User: Which surface of this DUF2249 domain-containing protein, from an unclassified Sulfurospirillum, does my 75-residue minibinder cover?

Target: MSELKQEIKVEGATVAFYTYKENDFEVIEFDSSSCVPPEPMINAMLGLELLKHSQMKLVMINHRSPVGLYPKIAEHFQTKESVLADGRVKVEVFYKEGVSDKADLSDKSCNG

Starting binder: MSEEIKQLLKEIEEVAKEPAIRYLYKAMKNMGLSEEDKAILRDLFEALFYGVELTEEQEKKIVKVLKKILKKLKQ

Predicted complex (target, then binder):
């Protein structure tokens, strides 16, 4: 189940978006590594709008570290960046603990 | 990035009632901007997303394009 990615339609996106489950997270994923500006940022912003609760995260695959994105979203989101074997960047974006505007009734203390 | 550009982006966002980057992308597609103006906006997007430093000349051109867009937005 967690490995079965399903394409979802995202209005305004310039690349395909996918959803799948990974552990307790619903993941929204896109790959902007072949895009030129402003497309990676547009797609990232659209992906952020899809994050409705603390059990969702956005995964962006990109050819460069989006260092300009991180401070723009830091009020509500935390990020994790890693480098893939082929040199591309993987960025995971999810709500900061205790900052979500949505009714977060599930306490996520199992890893933090 | 200059404080003038930051102020213009904030003003565009306040008037458009949506994130400035989203509005500017729509403007790039729908406002009939010249290819030169679109290229100038791409320099801005590079700075915003990847932290690329802008030259003084690039910043002047960006200010002019943002002011043009803001003026049309307020009309």
């Amino acid at each position: 189940m967690s490995e079965l990615k399903q394409e979802i339609k995202v209005e305004g996106a310039t690349v395909a978006f996918y959803t799948y489950k990974e552990n307790d997270f619903e993941v929204i994923e896109f790959d902007s590594s072949s895009c030129v500006p402003p497309e990676p940022m547009i797609n990232a912003m659209l992906g952020l709008e899809l994050l409705k609760h603390s059990q969702m995260k956005l995964v962006m695959i990109n050819h460069r570290s989006p260092v300009g994105l991180y401070p723009k979203i830091a009020e509500h989101f935390q990020t994790k960046e890693s480098v893939l074997a082929d040199g591309r960047v993987k960025v995971e974006v999810f709500y900061k603990e205790g900052v979500s505007d949505k009714a977060d009734l599930s306490d996520k203390s199992c890893n933090g | 990035m200059s404080e003038e550009i930051k102020q213009l982006l904030k003003e565009i966002e306040e008037v458009a009632k949506e994130p400035a980057i989203r509005y500017l992308y729509k403007a790039m597609k729908n406002m009939g901007l010249s290819e030169e103006d679109k290229a100038i906006l791409r320099d801005l997007f590079e700075a915003l997303f990847y932290g690329v430093e802008l030259t003084e000349e690039q910043e002047k051109k960006i200010v002019k394009v943002l002011k043009k867009i803001l003026k049309k937005l307020k009309q």

Expert: It covers a largely nonpolar helix face bearing the target's Met41, Ile42 and Met45, the preceding Pro37 and Pro38, and a neighboring stretch from Asn62 to Leu69. The structures are computed rather than measured, so every effect on binding is a prediction too.

User: What does Y25K do in the binder's second helix?

Expert: Tyr25 rests against the target's Pro38 and Ile42. The replacement is predicted to be neutral, so the starting design remains the running best. Lysine reaches the same residues, probably with the nonpolar part of its side chain.

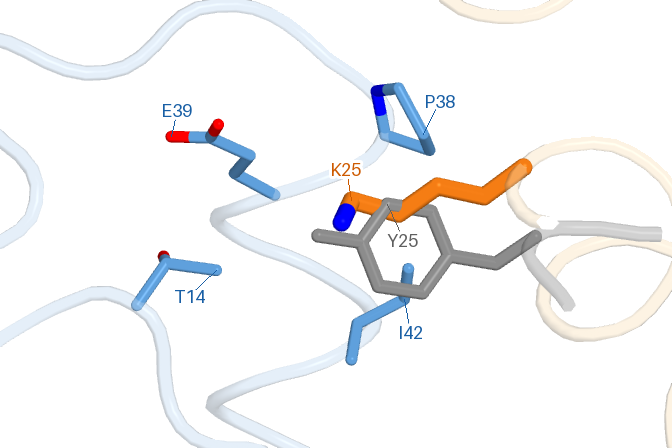
Y25K beside target Pro38 and Ile42, with the old side chain gray, the new one orange and target residues blue. Dashes in these pictures mark polar contacts in a single prediction; the text counts only contacts that most of the models share.

User: And F49W, in the third helix?

Expert: Phe49 sits among target Pro40, Met41, Met60, Pro66 and Leu69, with a backbone hydrogen bond to Gly68. The modelled interface improves, and this variant becomes the running best. Tryptophan keeps those contacts and adds target Pro37 and Ala44, so wider nonpolar coverage may explain the gain. Elsewhere, binder Tyr25 gains a hydrogen bond to target Glu39, binder Tyr50 loses one to target Asn62, and binder Ile21 leaves target Met41.

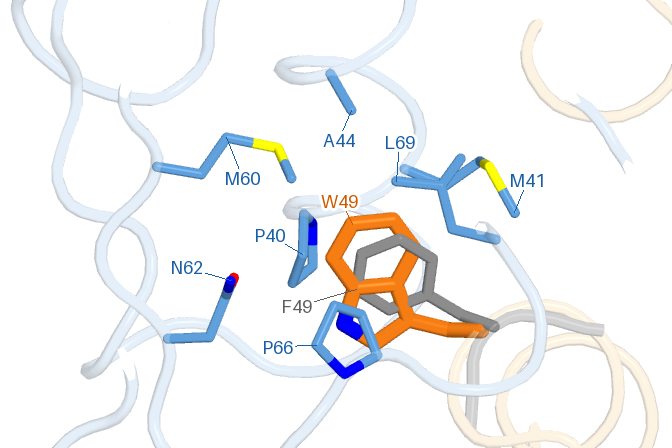
F49W among target Pro40, Met41, Ala44, Met60, Pro66 and Leu69.

User: With Trp49 in place, what about K38R?

Expert: Lys38, in the binder's third helix, has no lasting contact with the target. Predicted binding is unchanged, and lysine stays. Arginine keeps the charge and likewise finds no steady partner.

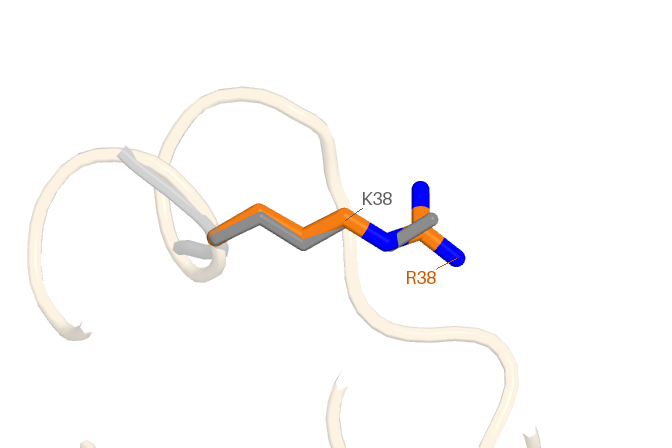
K38R, with no target residue near enough to draw.

User: How does V15A fare?

Expert: Val15 lies in the binder's first helix, off the interface. The replacement is predicted to be tolerated, without gain, and is not kept. Alanine does not engage the target either.

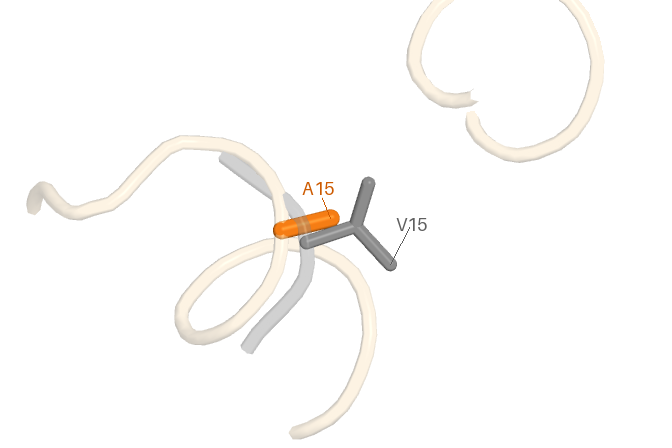
V15A, with no target residue within drawing range.

User: What happens with Y50W?

Expert: Tyr50, in the third helix, lies against target Pro37, Arg64 and Ser65. Predicted binding is reduced, so tyrosine stays. Tryptophan adds target His63 and Pro66, but binder Trp49 loses target Met60. The larger ring may disturb its neighbor's fit.

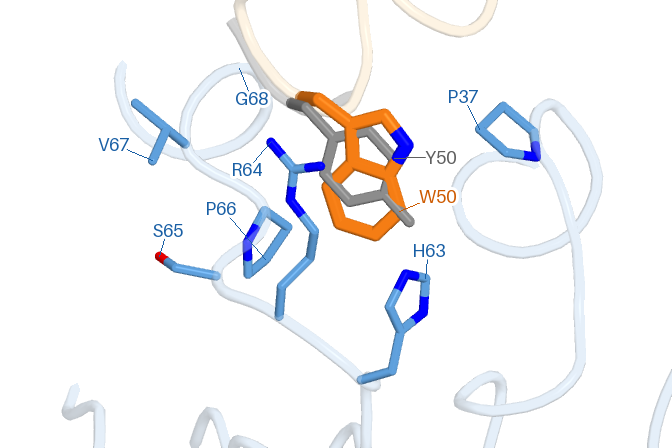
Y50W near target Pro37 and His63 through Gly68.

User: And F45T, in the same helix?

Expert: Phe45 covers the target's Pro37 and Pro38. This variant is predicted to be deleterious and is dropped. Threonine still touches both, and binder Ile21 gains target Met41 and Met45, but a small polar group probably covers proline rings less well than a phenyl ring does.

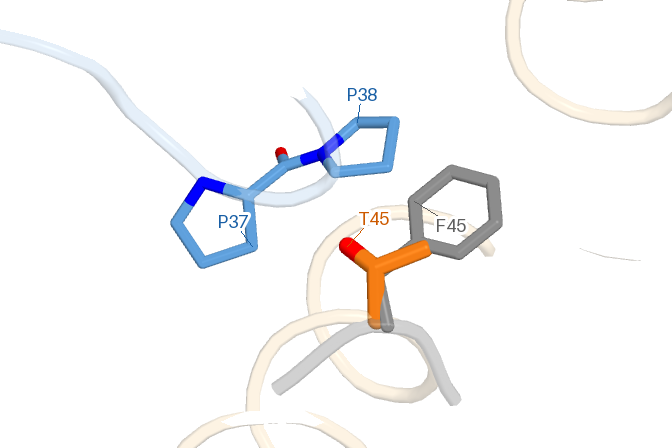
F45T beside target Pro37 and Pro38.

User: What about G51H?

Expert: Gly51, in a binder loop, only grazes target Gly68. The modelled interface deteriorates, and glycine is retained. Histidine settles against Gly68, and binder Ile21 gains target Met41. These contacts do not explain the loss; perhaps the loop needs glycine's backbone freedom.

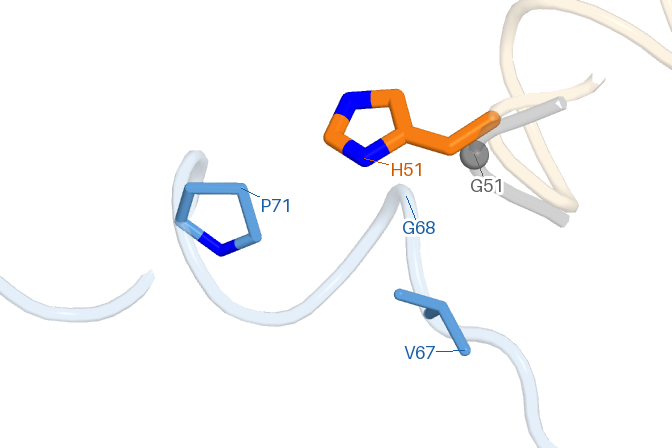
G51H near target Val67, Gly68 and Pro71.

User: What does Y25F do?

Expert: In the running best, Tyr25 contacts target Pro38, Glu39 and Ile42 and hydrogen-bonds to Glu39. The replacement is predicted to be neutral and is not adopted. Phenylalanine loses the bond, keeps the packing and adds target Thr14, while binder Ile21 gains target Met41. The hydroxyl appears dispensable.

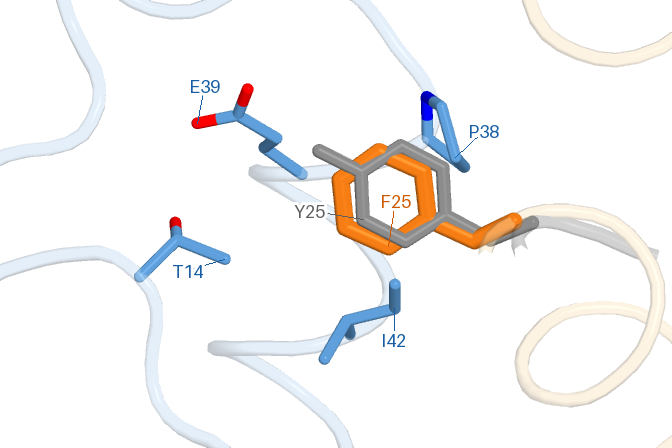
Y25F with target Thr14, Pro38, Glu39 and Ile42.

User: How about F45W?

Expert: Phe45 still lies over target Pro37 and Pro38. Tryptophan is predicted to be damaging and is set aside. It meets both prolines, and binder Ile21 gains target Met41, but binder Trp49 loses target Met60. The added bulk may shift nearby packing.

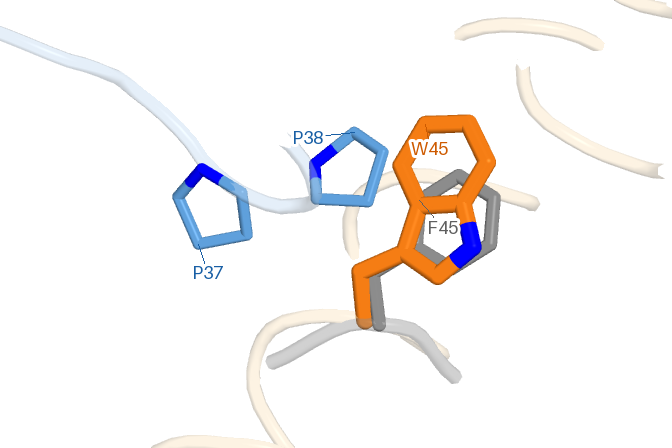
F45W next to target Pro37 and Pro38.

User: And Y25W?

Expert: Tyr25 spans target Pro38, Ile42 and its hydrogen-bond partner Glu39. Predicted binding is unchanged, as is the running best. Tryptophan touches those residues and target Thr14, without the bond. This site seems to accept varied long or aromatic side chains.

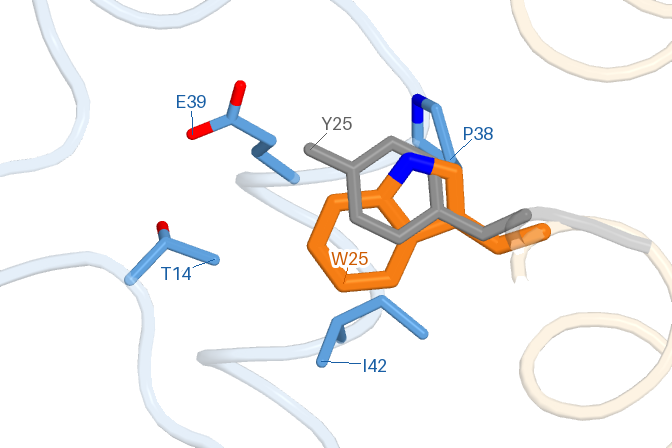
Y25W with target Thr14, Pro38, Glu39 and Ile42.

User: What is predicted for F45E?

Expert: This exchanges the ring on target Pro37 and Pro38 for an acid. The modelled interface deteriorates, so Phe45 stays. Glutamate reaches both prolines, and binder Ile21 gains target Met41, but the prolines offer nothing to offset a charge, which likely makes it a poor match.

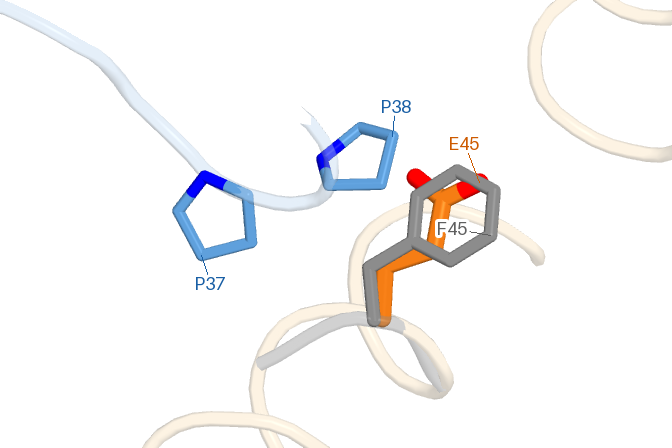
F45E beside target Pro37 and Pro38.

User: What about R22F, in the second helix?

Expert: Arg22 forms a salt bridge with target Glu49 in the starting design, but in the running best it only brushes Glu49 and Leu46. The replacement is predicted to be beneficial, making R22F+F49W the running best. Phenylalanine lies against target Ile42, Met45 and Leu46, and binder Ile21 gains target Met41. This hydrophobic helix face probably suits a ring better than a flexible, charged chain.

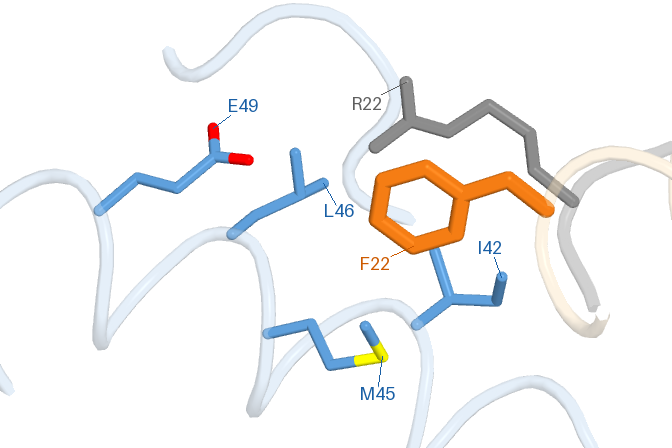
R22F facing target Ile42, Met45, Leu46 and Glu49.

User: And W49V on that background?

Expert: Trp49 contacts target Pro37, Pro40, Met41, Ala44, Met60, Pro66 and Leu69, and its backbone bonds to Gly68. Predicted binding is improved, and valine joins Phe22 in the running best. It packs against only Pro37, Pro38 and Met41 of the target, but makes backbone hydrogen bonds to both Val67 and Gly68. Binder Glu46 gains a salt bridge with target Arg64, and binder Tyr50 recovers target Pro66 and its bond to Asn62. Where tryptophan offers coverage, valine may let the helix sit better against this stretch.

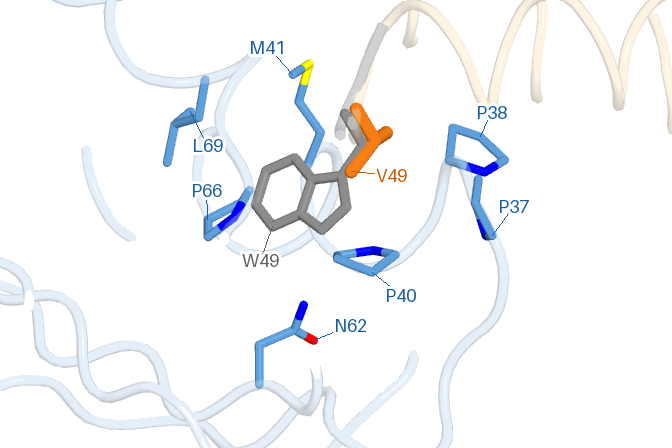
W49V among target Pro37, Pro38, Met41, Asn62 and Pro66.

User: From there, what does V49M do?

Expert: Val49 touches target Pro37, Pro38 and Met41 and bonds to the Val67 and Gly68 backbone. Methionine is predicted to be deleterious and is not kept. It trades target Pro38 for Pro40 and Pro66 and loses the Val67 bond, while binder Ile21 loses target Met45. The longer chain may undo the close seating.

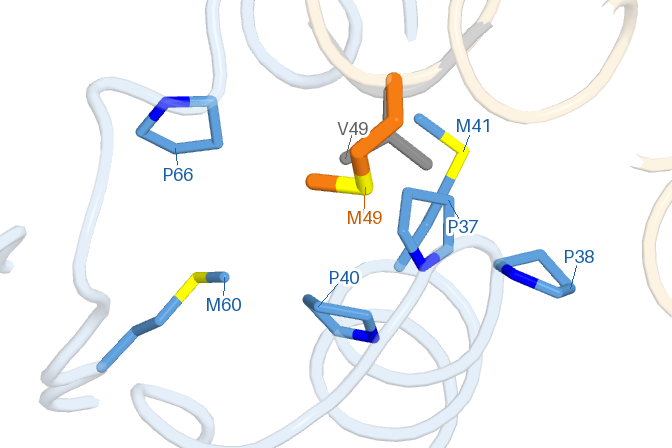
V49M among target Pro37, Pro38, Pro40, Met41 and Pro66.

User: How does Y50L fare?

Expert: Tyr50 now lies along target Pro37, Arg64, Ser65 and Pro66 and hydrogen-bonds to Asn62. Predicted binding is sharply reduced, so tyrosine remains. Leucine retains only Pro37 and Arg64, and binder Glu46 touches target Pro37 but loses its salt bridge to Arg64. Leucine probably lacks the reach and polar tip this site favors.

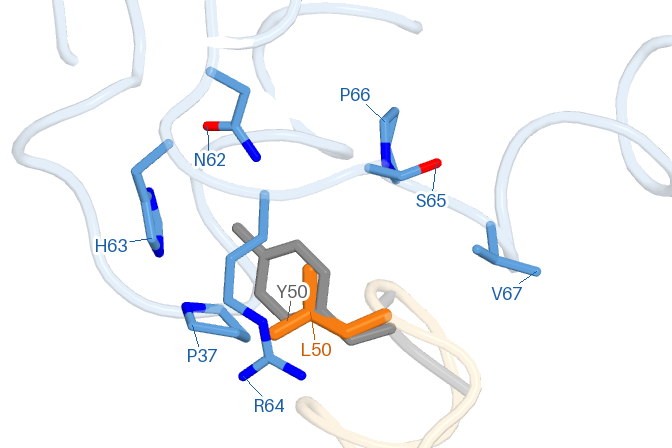
Y50L near target Pro37 and Asn62 through Val67.

User: And V49D?

Expert: Val49 nestles against target Pro37, Pro38 and Met41, with backbone bonds to Val67 and Gly68. The variant is predicted to be damaging, and valine stays. Aspartate loses Met41 and the Val67 bond, and binder Ile21 loses target Met45. Placing a charge in nonpolar surroundings is likely costly.

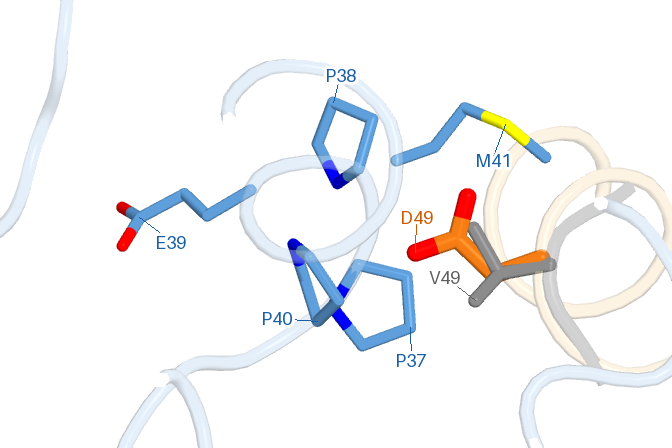
V49D beside target Pro37 through Met41.

User: Which design comes out best overall?

Expert: It is the starting design with R22F+F49V. Its predicted binding is greatly improved over the start, and its interface is modelled with confidence.

Final binder: MSEEIKQLLKEIEEVAKEPAIFYLYKAMKNMGLSEEDKAILRDLFEALVYGVELTEEQEKKIVKVLKKILKKLKQ

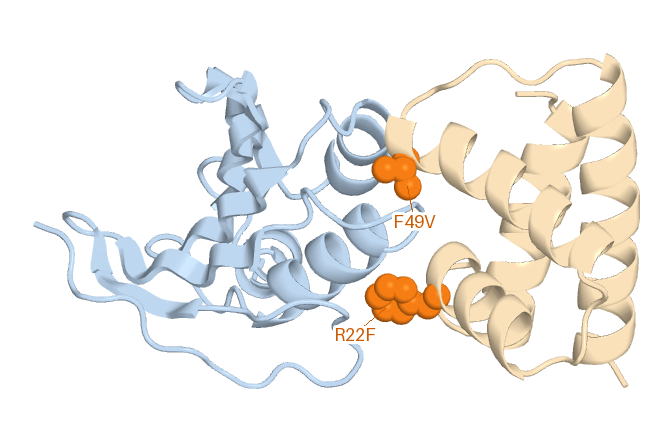
The final complex, with the target pale blue, the binder pale orange and the side chains changed by R22F+F49V as orange spheres.

User: What does this target want from a binder?

Expert: The predictions favor nonpolar cover for the target helix from Met41 to Leu46, supplied by binder Pro19, Ile21 and Phe22, with phenylalanine preferred to arginine at 22. Binder position 25 is permissive, accepting tyrosine, phenylalanine, tryptophan or, in the starting design, lysine.

On the binder's third helix, they favor Phe45 over the target's Pro37 and Pro38, Glu46 paired with target Arg64, and Tyr50 along the target's loop with a hydrogen bond to Asn62. At binder position 49, tryptophan is preferred to phenylalanine, but compact, nonpolar valine does better still alongside Phe22, apparently by letting backbone bonds and neighboring polar contacts form.

In the binder, the predictions argue against threonine, glutamate or tryptophan at 45, methionine or aspartate in place of Val49, histidine at 51, and tryptophan or especially leucine at 50. The mild replacements at 15 and 38, off the interface, offer no predicted gain. Overall, they favor side chains that fit while preserving their neighbors' interactions, even when a larger one would touch more of the target.